Designing a nanobody against a Streptomyces HAD family hydrolase

The target is a HAD family hydrolase from Streptomyces: MDQQPSGTPSTVTPAAVPGPAEPPPPPVVAVAAAAERAAPAGDTWDGAHIVWDWNGTLLHDIDVVLEATNASFHEIGMPPITLEHYRELYCVPIPRFYQRLLGRVPSAAEWEVMDGAFHRHYFARCERAELAADCADLLAGWTAGGGTQSVCSLAPHDRLLPWVARLGIERHFVRIDGDLGTGTREGKAAAMARHVTELPGVSAERTVVIGDAADDARAARHAGAKAVLYSGGSHSRASLEKVGVPVVDTLTEAVAVARTLVV

The starting nanobody, numbered sequentially rather than by an antibody scheme: QVQLVESGGGLVQAGGSLRLSCAASGYLGENTAIGWFRQAPGKEREGVAAMSWEVGIALYADSVKGRFTISRDKGKNTVYLQMDSLKPEDTATYYCAARVLFSPEYSDYQWGQGTQVTVSS

Predicted starting complex, target first:
Amino acid sequence: MDQQPSGTPSTVTPAAVPGPAEPPPPPVVAVAAAAERAAPAGDTWDGAHIVWDWNGTLLHDIDVVLEATNASFHEIGMPPITLEHYRELYCVPIPRFYQRLLGRVPSAAEWEVMDGAFHRHYFARCERAELAADCADLLAGWTAGGGTQSVCSLAPHDRLLPWVARLGIERHFVRIDGDLGTGTREGKAAAMARHVTELPGVSAERTVVIGDAADDARAARHAGAKAVLYSGGSHSRASLEKVGVPVVDTLTEAVAVARTLVV
Amino acid sequence: QVQLVESGGGLVQAGGSLRLSCAASGYLGENTAIGWFRQAPGKEREGVAAMSWEVGIALYADSVKGRFTISRDKGKNTVYLQMDSLKPEDTATYYCAARVLFSPEYSDYQWGQGTQVTVSS
């Protein structure tokens, strides 16, 4: 048992909690105001580009994530939690998140069984996850208005590409990049910069990253692009609001804000 | 994928010390856990020590608590296992491993080749 013994430090620090706790304005109100002020004039959004995240964004998999989390809890005799409670405590790095959920430092054996149960449960059931609401129509609408779009994800590429195809949306993307296994995991920021740089005819300044995590906004900034954060994944809305980019509750709103950011 | 190369194994007398190193080639992200597993002959592989790469939160198996210390040098992209007060039951092949924990995006451990530690009585 890897409990927090008095003689062995378990240095769980709050340093993983990003930024100051200062609340931004309500994202729905800010999104609506920004969209109205920056409404496109004349042509639509020709030459603009959206980079989509997959898990927790285009793919609505939060219910499977919660089920997998609860399967981990079952392995150590803990009661299940609600999505509301999950989001209230969610943070990075993930070991800190689980320490907060459990109210203690789990043992190494407990980590092993919980992580194993999470992965077995998630990957046995993840193909039940559907696209986020209105996703197919939004992708079609963005293209119809002259924009291009792509996917950049840390999910393994050999899993991601067939998944996108099976859900019937592959044709909307000029490029789909998962983690290729080229011997390097670059981190989201470096992967995003390369992804954007390699898109022909795409300006970073007219590119919006839509994702569900602070890391997506950091990756966008690193690439010289803009960001919108969507609250359909693991993060609470309140934690996303601390990041300092627009936060939305639907992908319909995300695309509306993206139109205003690329004028 | 990150590649992991272990070093520092060998033969040591009971009560002695060894320091294992695991050099990573490639990026280790903020949700990466990296650490050490071991497998003795005829036994299942077990976790020994692990650390969150970005923050440095360390966890230990009960059997090694107080004797082993995991640390990292982010500049060298390397994780270390300092093993003190070694016992014959610590004899095993030690593997470095990295994984993005509890992630729907990435599920597999990346494993090193292993390094042998033999503790004689």

Every structure and every effect on binding described here comes from computation, not from experiment.

Variant 1. S103->A removes the hydroxyl from a serine in the binder's CDR3 that only grazes target F118, H119 and F123. Once it is introduced, the predicted interaction weakens sharply, and the starting design is kept. No reliable bound arrangement emerges, so contacts cannot explain the loss. The hydroxyl may help hold the loop in shape.

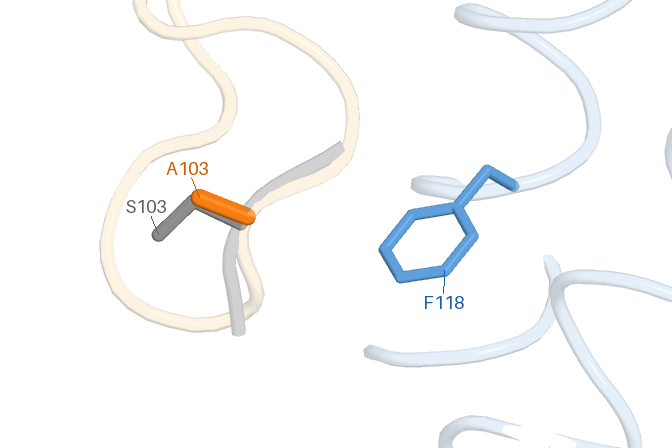
S103->A beside target F118, with the old side chain gray, the new one orange and the target blue. The close-ups each come from a single predicted structure, whose polar contacts are dashed; the text counts only contacts that most of the models share.

Variant 2. Y27->N in CDR1 comes with S107->L in CDR3. The tyrosine lies against target loop residues R185, E186 and G187, with a backbone hydrogen bond to R185, while the serine rests on target F123. Carrying both changes, the binder is expected to attach less firmly, and neither is kept. Its placement is uncertain, and either the lost ring or the bulkier leucine could be responsible.

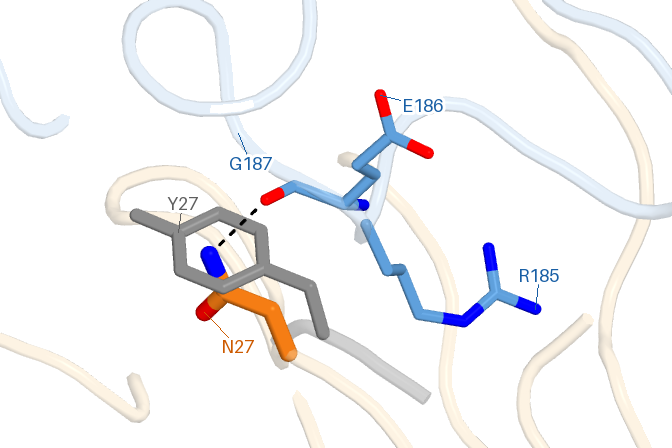
Y27->N beside target R185, E186 and G187.

Variant 3. V100->P replaces a CDR3 valine that brushes target H119 and R185. Under this change, predicted affinity moves downward, so valine stays. The complex cannot be modelled with confidence. Proline restricts the backbone and removes its amide hydrogen, which may distort CDR3 even where the side chain touches little.

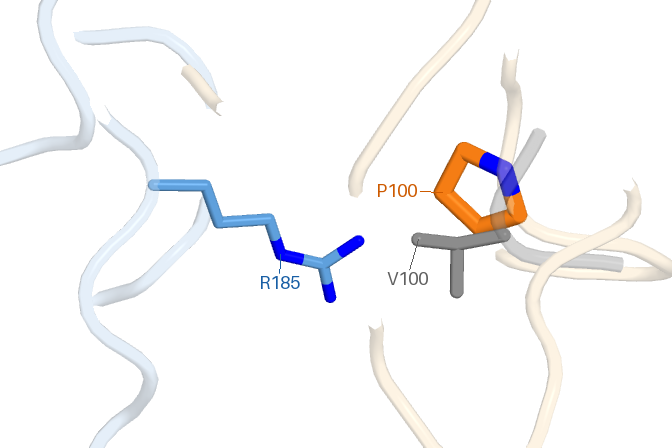
V100->P beside target R185.

Variant 4. E105->Y and Y106->H alter neighbors in CDR3. The glutamate touches target L154 and A155, close to the like charge of target D53. The original tyrosine touches target R185 and hydrogen-bonds through its backbone to target H119. Versus the best design so far, this variant is predicted to be about an equally good binder, and it is not adopted. In a shifted pose, binder Y105 hydrogen-bonds to target N55 and both new residues reach target P156, but binder R99 loses its hydrogen bond to target H119. Gains and losses may cancel.

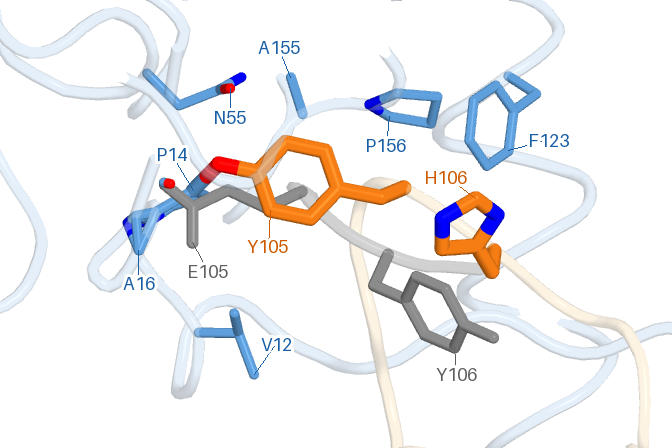
E105->Y and Y106->H with target residues including N55, F123, A155 and P156.

Variant 5. F102->L shrinks a CDR3 residue nestled among target I94, Y98, W111, M114, D115 and F118, its backbone hydrogen-bonded to D115. Taken on its own, the change appears to disfavor binding in the prediction, and it is dropped. No dependable pose is found. Leucine is also hydrophobic, so this pocket between helices probably needs the size and flat face of the ring.

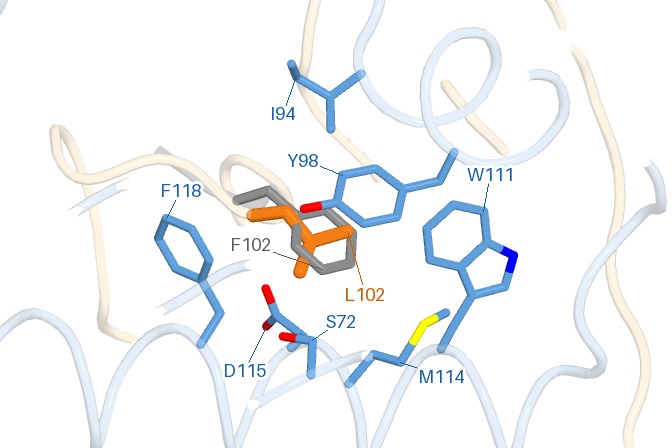
F102->L among target I94, Y98, W111, M114, D115 and F118.

Variant 6. Y27->K puts a flexible, positive side chain in place of the CDR1 ring lying along target R185, E186 and G187. With lysine introduced, the modelled interaction persists essentially unaltered, and tyrosine is retained. Binder K27 only skims target R185 and E186, but binder V2 now touches E186 and binder G29 makes a backbone hydrogen bond with R185. These contacts may compensate for the missing ring.

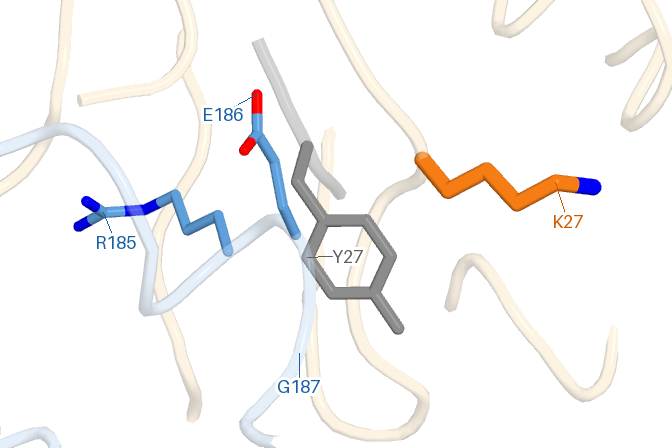
Y27->K beside target R185, E186 and G187.

Variant 7. V55->I lengthens a CDR2 side chain that sits against target P93. Carrying it, the binder is predicted to attach more firmly, and this becomes the best design so far. The isoleucine keeps that contact and reaches target R96. The pose shifts, bringing binder N31 onto target P93 and binder Y106 onto target L154. The extra carbon probably improves the fit where this target loop enters a helix.

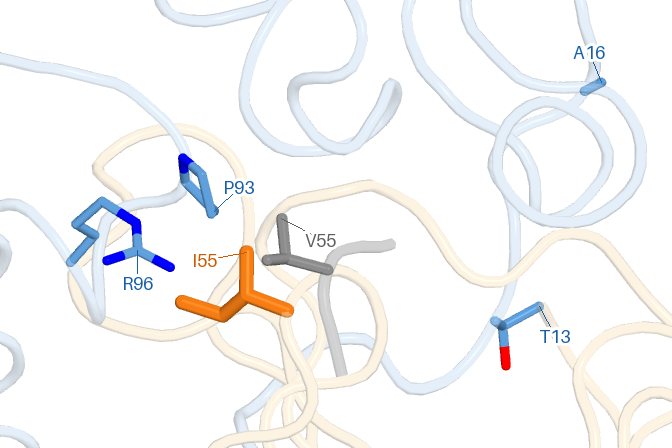
V55->I with target residues including P93 and R96.

Variant 8. G26->S in CDR1 accompanies I55->F and L59->V in CDR2. The glycine has only glancing contact with target R185, the isoleucine touches target P93 and R96, and the leucine touches target A108 and W111. Under these changes, computed affinity falls, and all are discarded. Without a trustworthy pose, the cause stays open: serine may restrict the backbone, phenylalanine may crowd its site, or valine may fall short of the target helix.

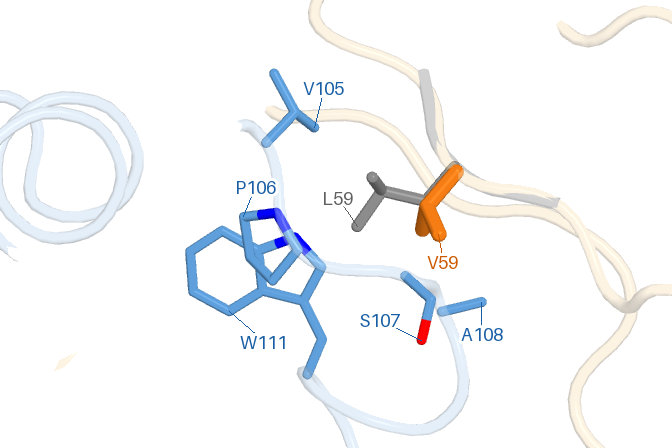
L59->V near target V105, A108 and W111, with the variant laid onto the earlier design's pose.

Variant 9. I57->L in CDR2 joins E105->R and Q110->N in CDR3. The isoleucine touches target V105, and the glutamine has no lasting target contact. The glutamate, still near target D53, touches target N55, L154 and A155 and makes a backbone hydrogen bond to target R159. Versus the best design so far, this variant is predicted to be the stronger binder, and all three changes carry forward. Binder L57 adds target W111, binder R105 retains target L154 and A155, and binder N110 still has no steady partner. As the pose shifts, some packing is lost, but new hydrogen bonds link the binder's V100 backbone to target H119 and binder Y106 to the target's L154 backbone. Relief of charge repulsion and better coverage of the tryptophan are both plausible causes, though neither is isolated.

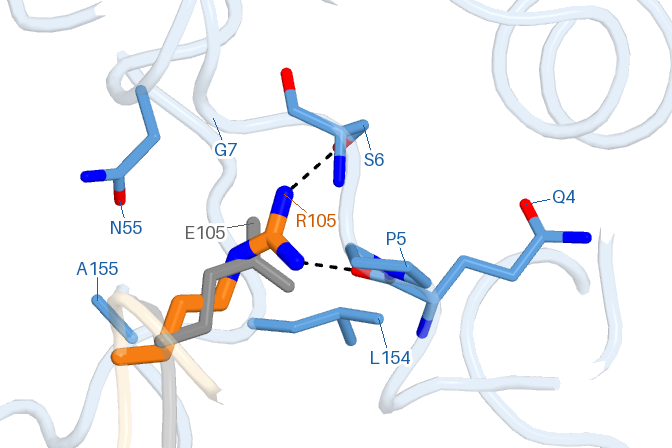
E105->R with target residues including N55, L154 and A155.

Variant 10. Y27->R, S103->N and Y106->R come together. Binder Y27 touches target E186 and G187, and the backbones of binder S103 and Y106 hydrogen-bond to target H119. Y106 also touches target P156 and hydrogen-bonds to target D179 and the L154 backbone. Taken as a set, the changes appear to disfavor predicted binding and are left behind. Binder R106 gains a salt bridge to target D179, and binder R27 a backbone hydrogen bond with target E186. However, the pose shifts, and binder residues 99, 100 and 103 lose their hydrogen bonds to target H119. That loss may outweigh the new salt bridge.

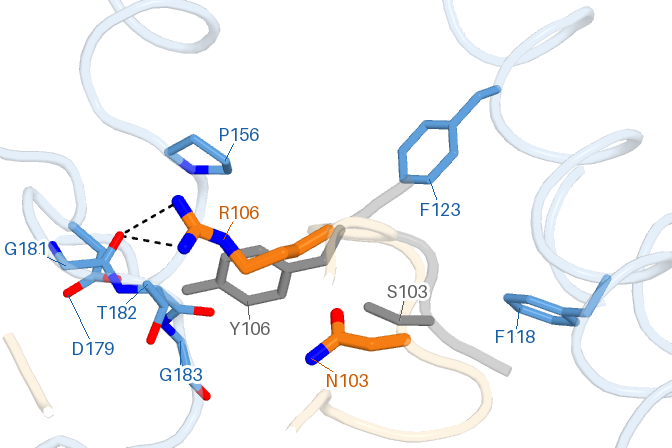
Y106->R and S103->N with target residues including F118, F123, P156 and D179.

Variant 11. Y27->Q replaces the CDR1 ring on target E186 and G187, while E54->K reverses a CDR2 charge beside target P93. Once both are introduced, the computed interaction stays about the same, and neither is adopted. The pose shifts, with binder Q27 only brushing target T184 and R185 and binder K54 still on target P93. Proline has no charge, which may explain why either long side chain can serve there.

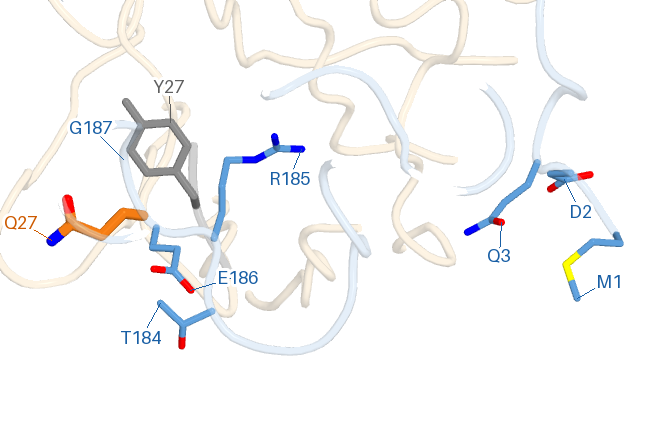
Y27->Q with target residues including T184, R185, E186 and G187.

Variant 12. Y27->F removes a hydroxyl beside target E186 and G187, and F102->I replaces the CDR3 ring in the pocket lined by target I94, Y98, W111, M114 and F118. Carrying this pair, the binder is expected to attach far less firmly, and both are rejected. It adopts a different pose, where binder F27 has no stable contact and binder I102 lies outside the pocket, against target L154 and G187. Given variant 5, losing the ring at position 102 is the likelier cause.

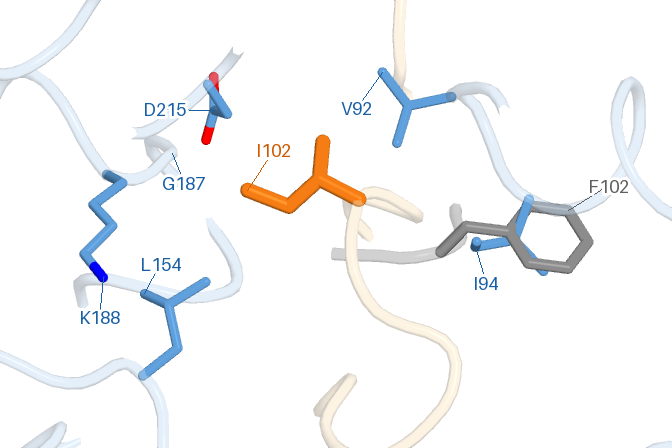
F102->I with target residues including V92, I94, L154 and G187, the old binder laid onto the new pose.

Variant 13. R99->S shortens a CDR3 arginine that lies against a target helix, forming a salt bridge with its D115 and a hydrogen bond with its H119. Under this change, predicted affinity drops steeply, so arginine stays. The variant has no well-defined placement. Serine lacks both the charge and the reach that probably secure CDR3 to this helix.

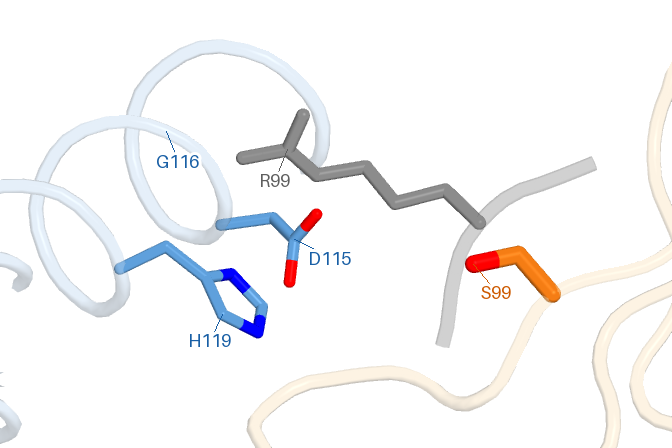
R99->S beside target D115, G116 and H119.

Variant 14. E30->P alters a CDR1 residue touching target V92, and P104->T a CDR3 residue touching target Y122. Versus the best design so far, the variant is modelled as the stronger binder, and both changes are kept. In a shifted pose, binder P30 stays on target V92, while binder T104 touches target F118 as well as Y122. Proline may suit the nonpolar valine better than glutamate does, and threonine may let CDR3 settle against the helix, but their contributions cannot be separated.

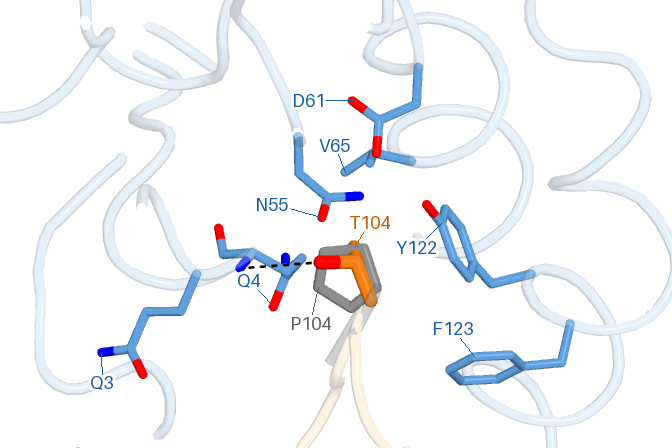
P104->T with target residues including V65, Y122 and F123.

Variant 15. L101->S puts a small polar residue where a CDR3 leucine leans on target P95 and D115. Taken alone, it appears to disfavor predicted binding strongly, and leucine is retained. No convincing complex results. The leucine probably buries nonpolar surface and supports the neighboring binder F102, which serine would do poorly.

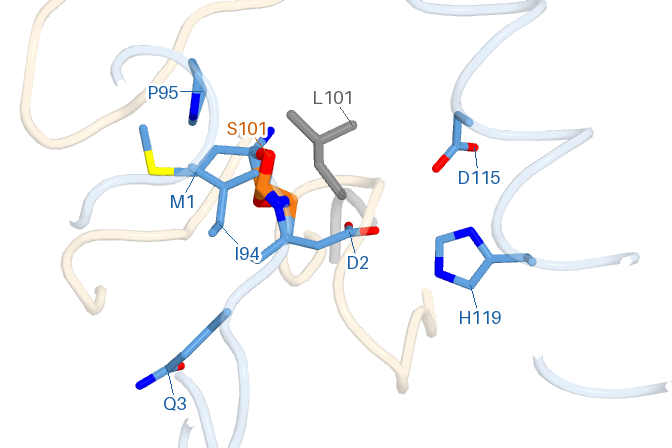
L101->S with target residues including I94, P95, D115 and H119.

Variant 16. S103->F places a large ring on the CDR3 residue whose backbone hydrogen-bonds to target H119. Once it is introduced, the predicted interaction weakens greatly, and serine stays. There is no reliable pose to inspect. Crowding is possible, but the smaller alanine also fares badly, so the loop may depend on serine's combination of small size and a hydroxyl.

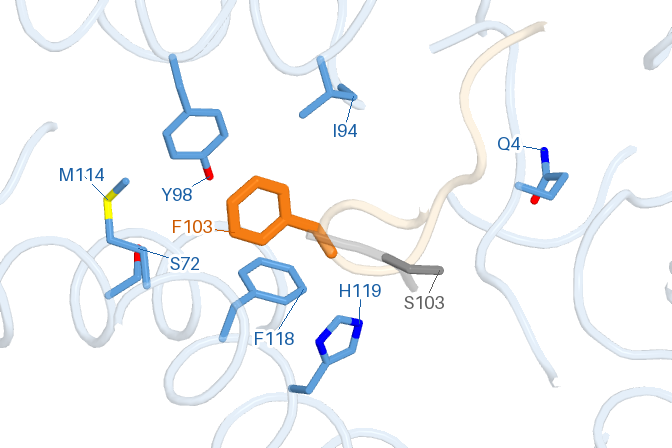
S103->F with target residues including Y98, M114, F118 and H119.

Variant 17. S52->L enlarges a CDR2 serine that scarcely reaches target P95. Carrying it, the binder is expected to attach more firmly, and the change is kept. The leucine packs against target P95 and W111, and a shift in pose restores the backbone hydrogen bond between binder Y27 and target R185. Leucine probably fills a hydrophobic gap that serine leaves open.

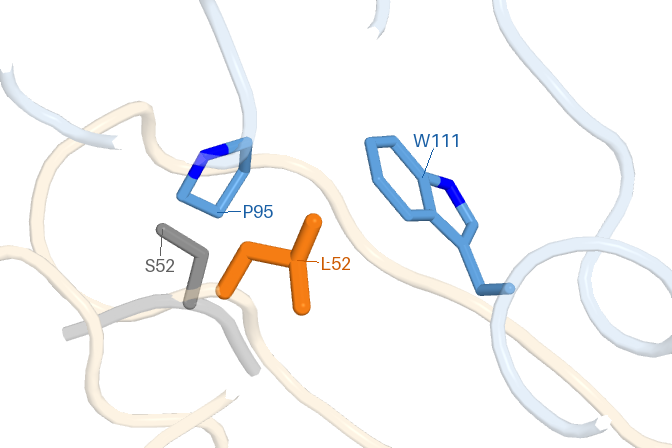
S52->L beside target P95 and W111.

The best design overall is variant 17, which carries E30->P, S52->L, V55->I, I57->L, P104->T, E105->R and Q110->N and is predicted to bind far better than the start: QVQLVESGGGLVQAGGSLRLSCAASGYLGPNTAIGWFRQAPGKEREGVAAMLWEIGLALYADSVKGRFTISRDKGKNTVYLQMDSLKPEDTATYYCAARVLFSTRYSDYNWGQGTQVTVSS

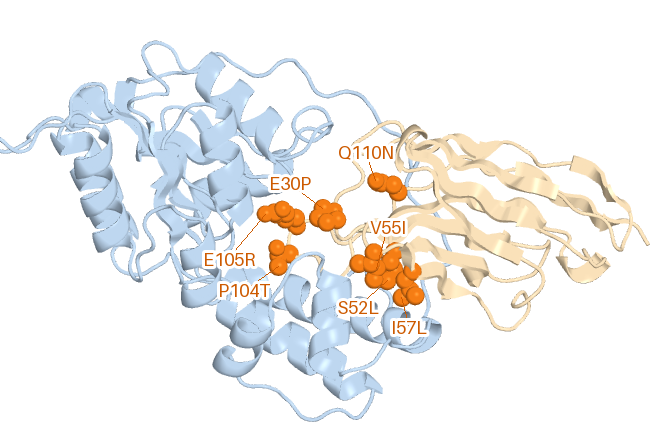
The final complex, with the target pale blue, the binder pale orange and side chains that differ from the start as orange spheres.

The predictions favor a binder whose CDR3 grips the target helix bearing D115, F118 and H119. On the binder, that means arginine at 99 for the salt bridge, leucine at 101, phenylalanine at 102 for the hydrophobic pocket, and serine at 103, with the surrounding backbone free to hydrogen-bond to target H119.

They also favor medium-sized aliphatic side chains in CDR2, facing target P93, P95, V105 and W111. Binder L52 and I55 each improve predicted binding alone, with L57 and L59 completing the patch. Binder L57, P30, T104 and R105 are supported only as parts of combined changes. Binder Y106 reaches target P156 and D179, while position 27, and perhaps 54, can accept other long polar side chains.

The predictions argue against shortening binder R99 or L101 to serine, swapping the F102 ring for an aliphatic group, replacing S103 or putting proline at 100. More tentatively, they disfavor a negative charge near target D53, and new polar contacts that come at the expense of the hydrogen bonds to target H119.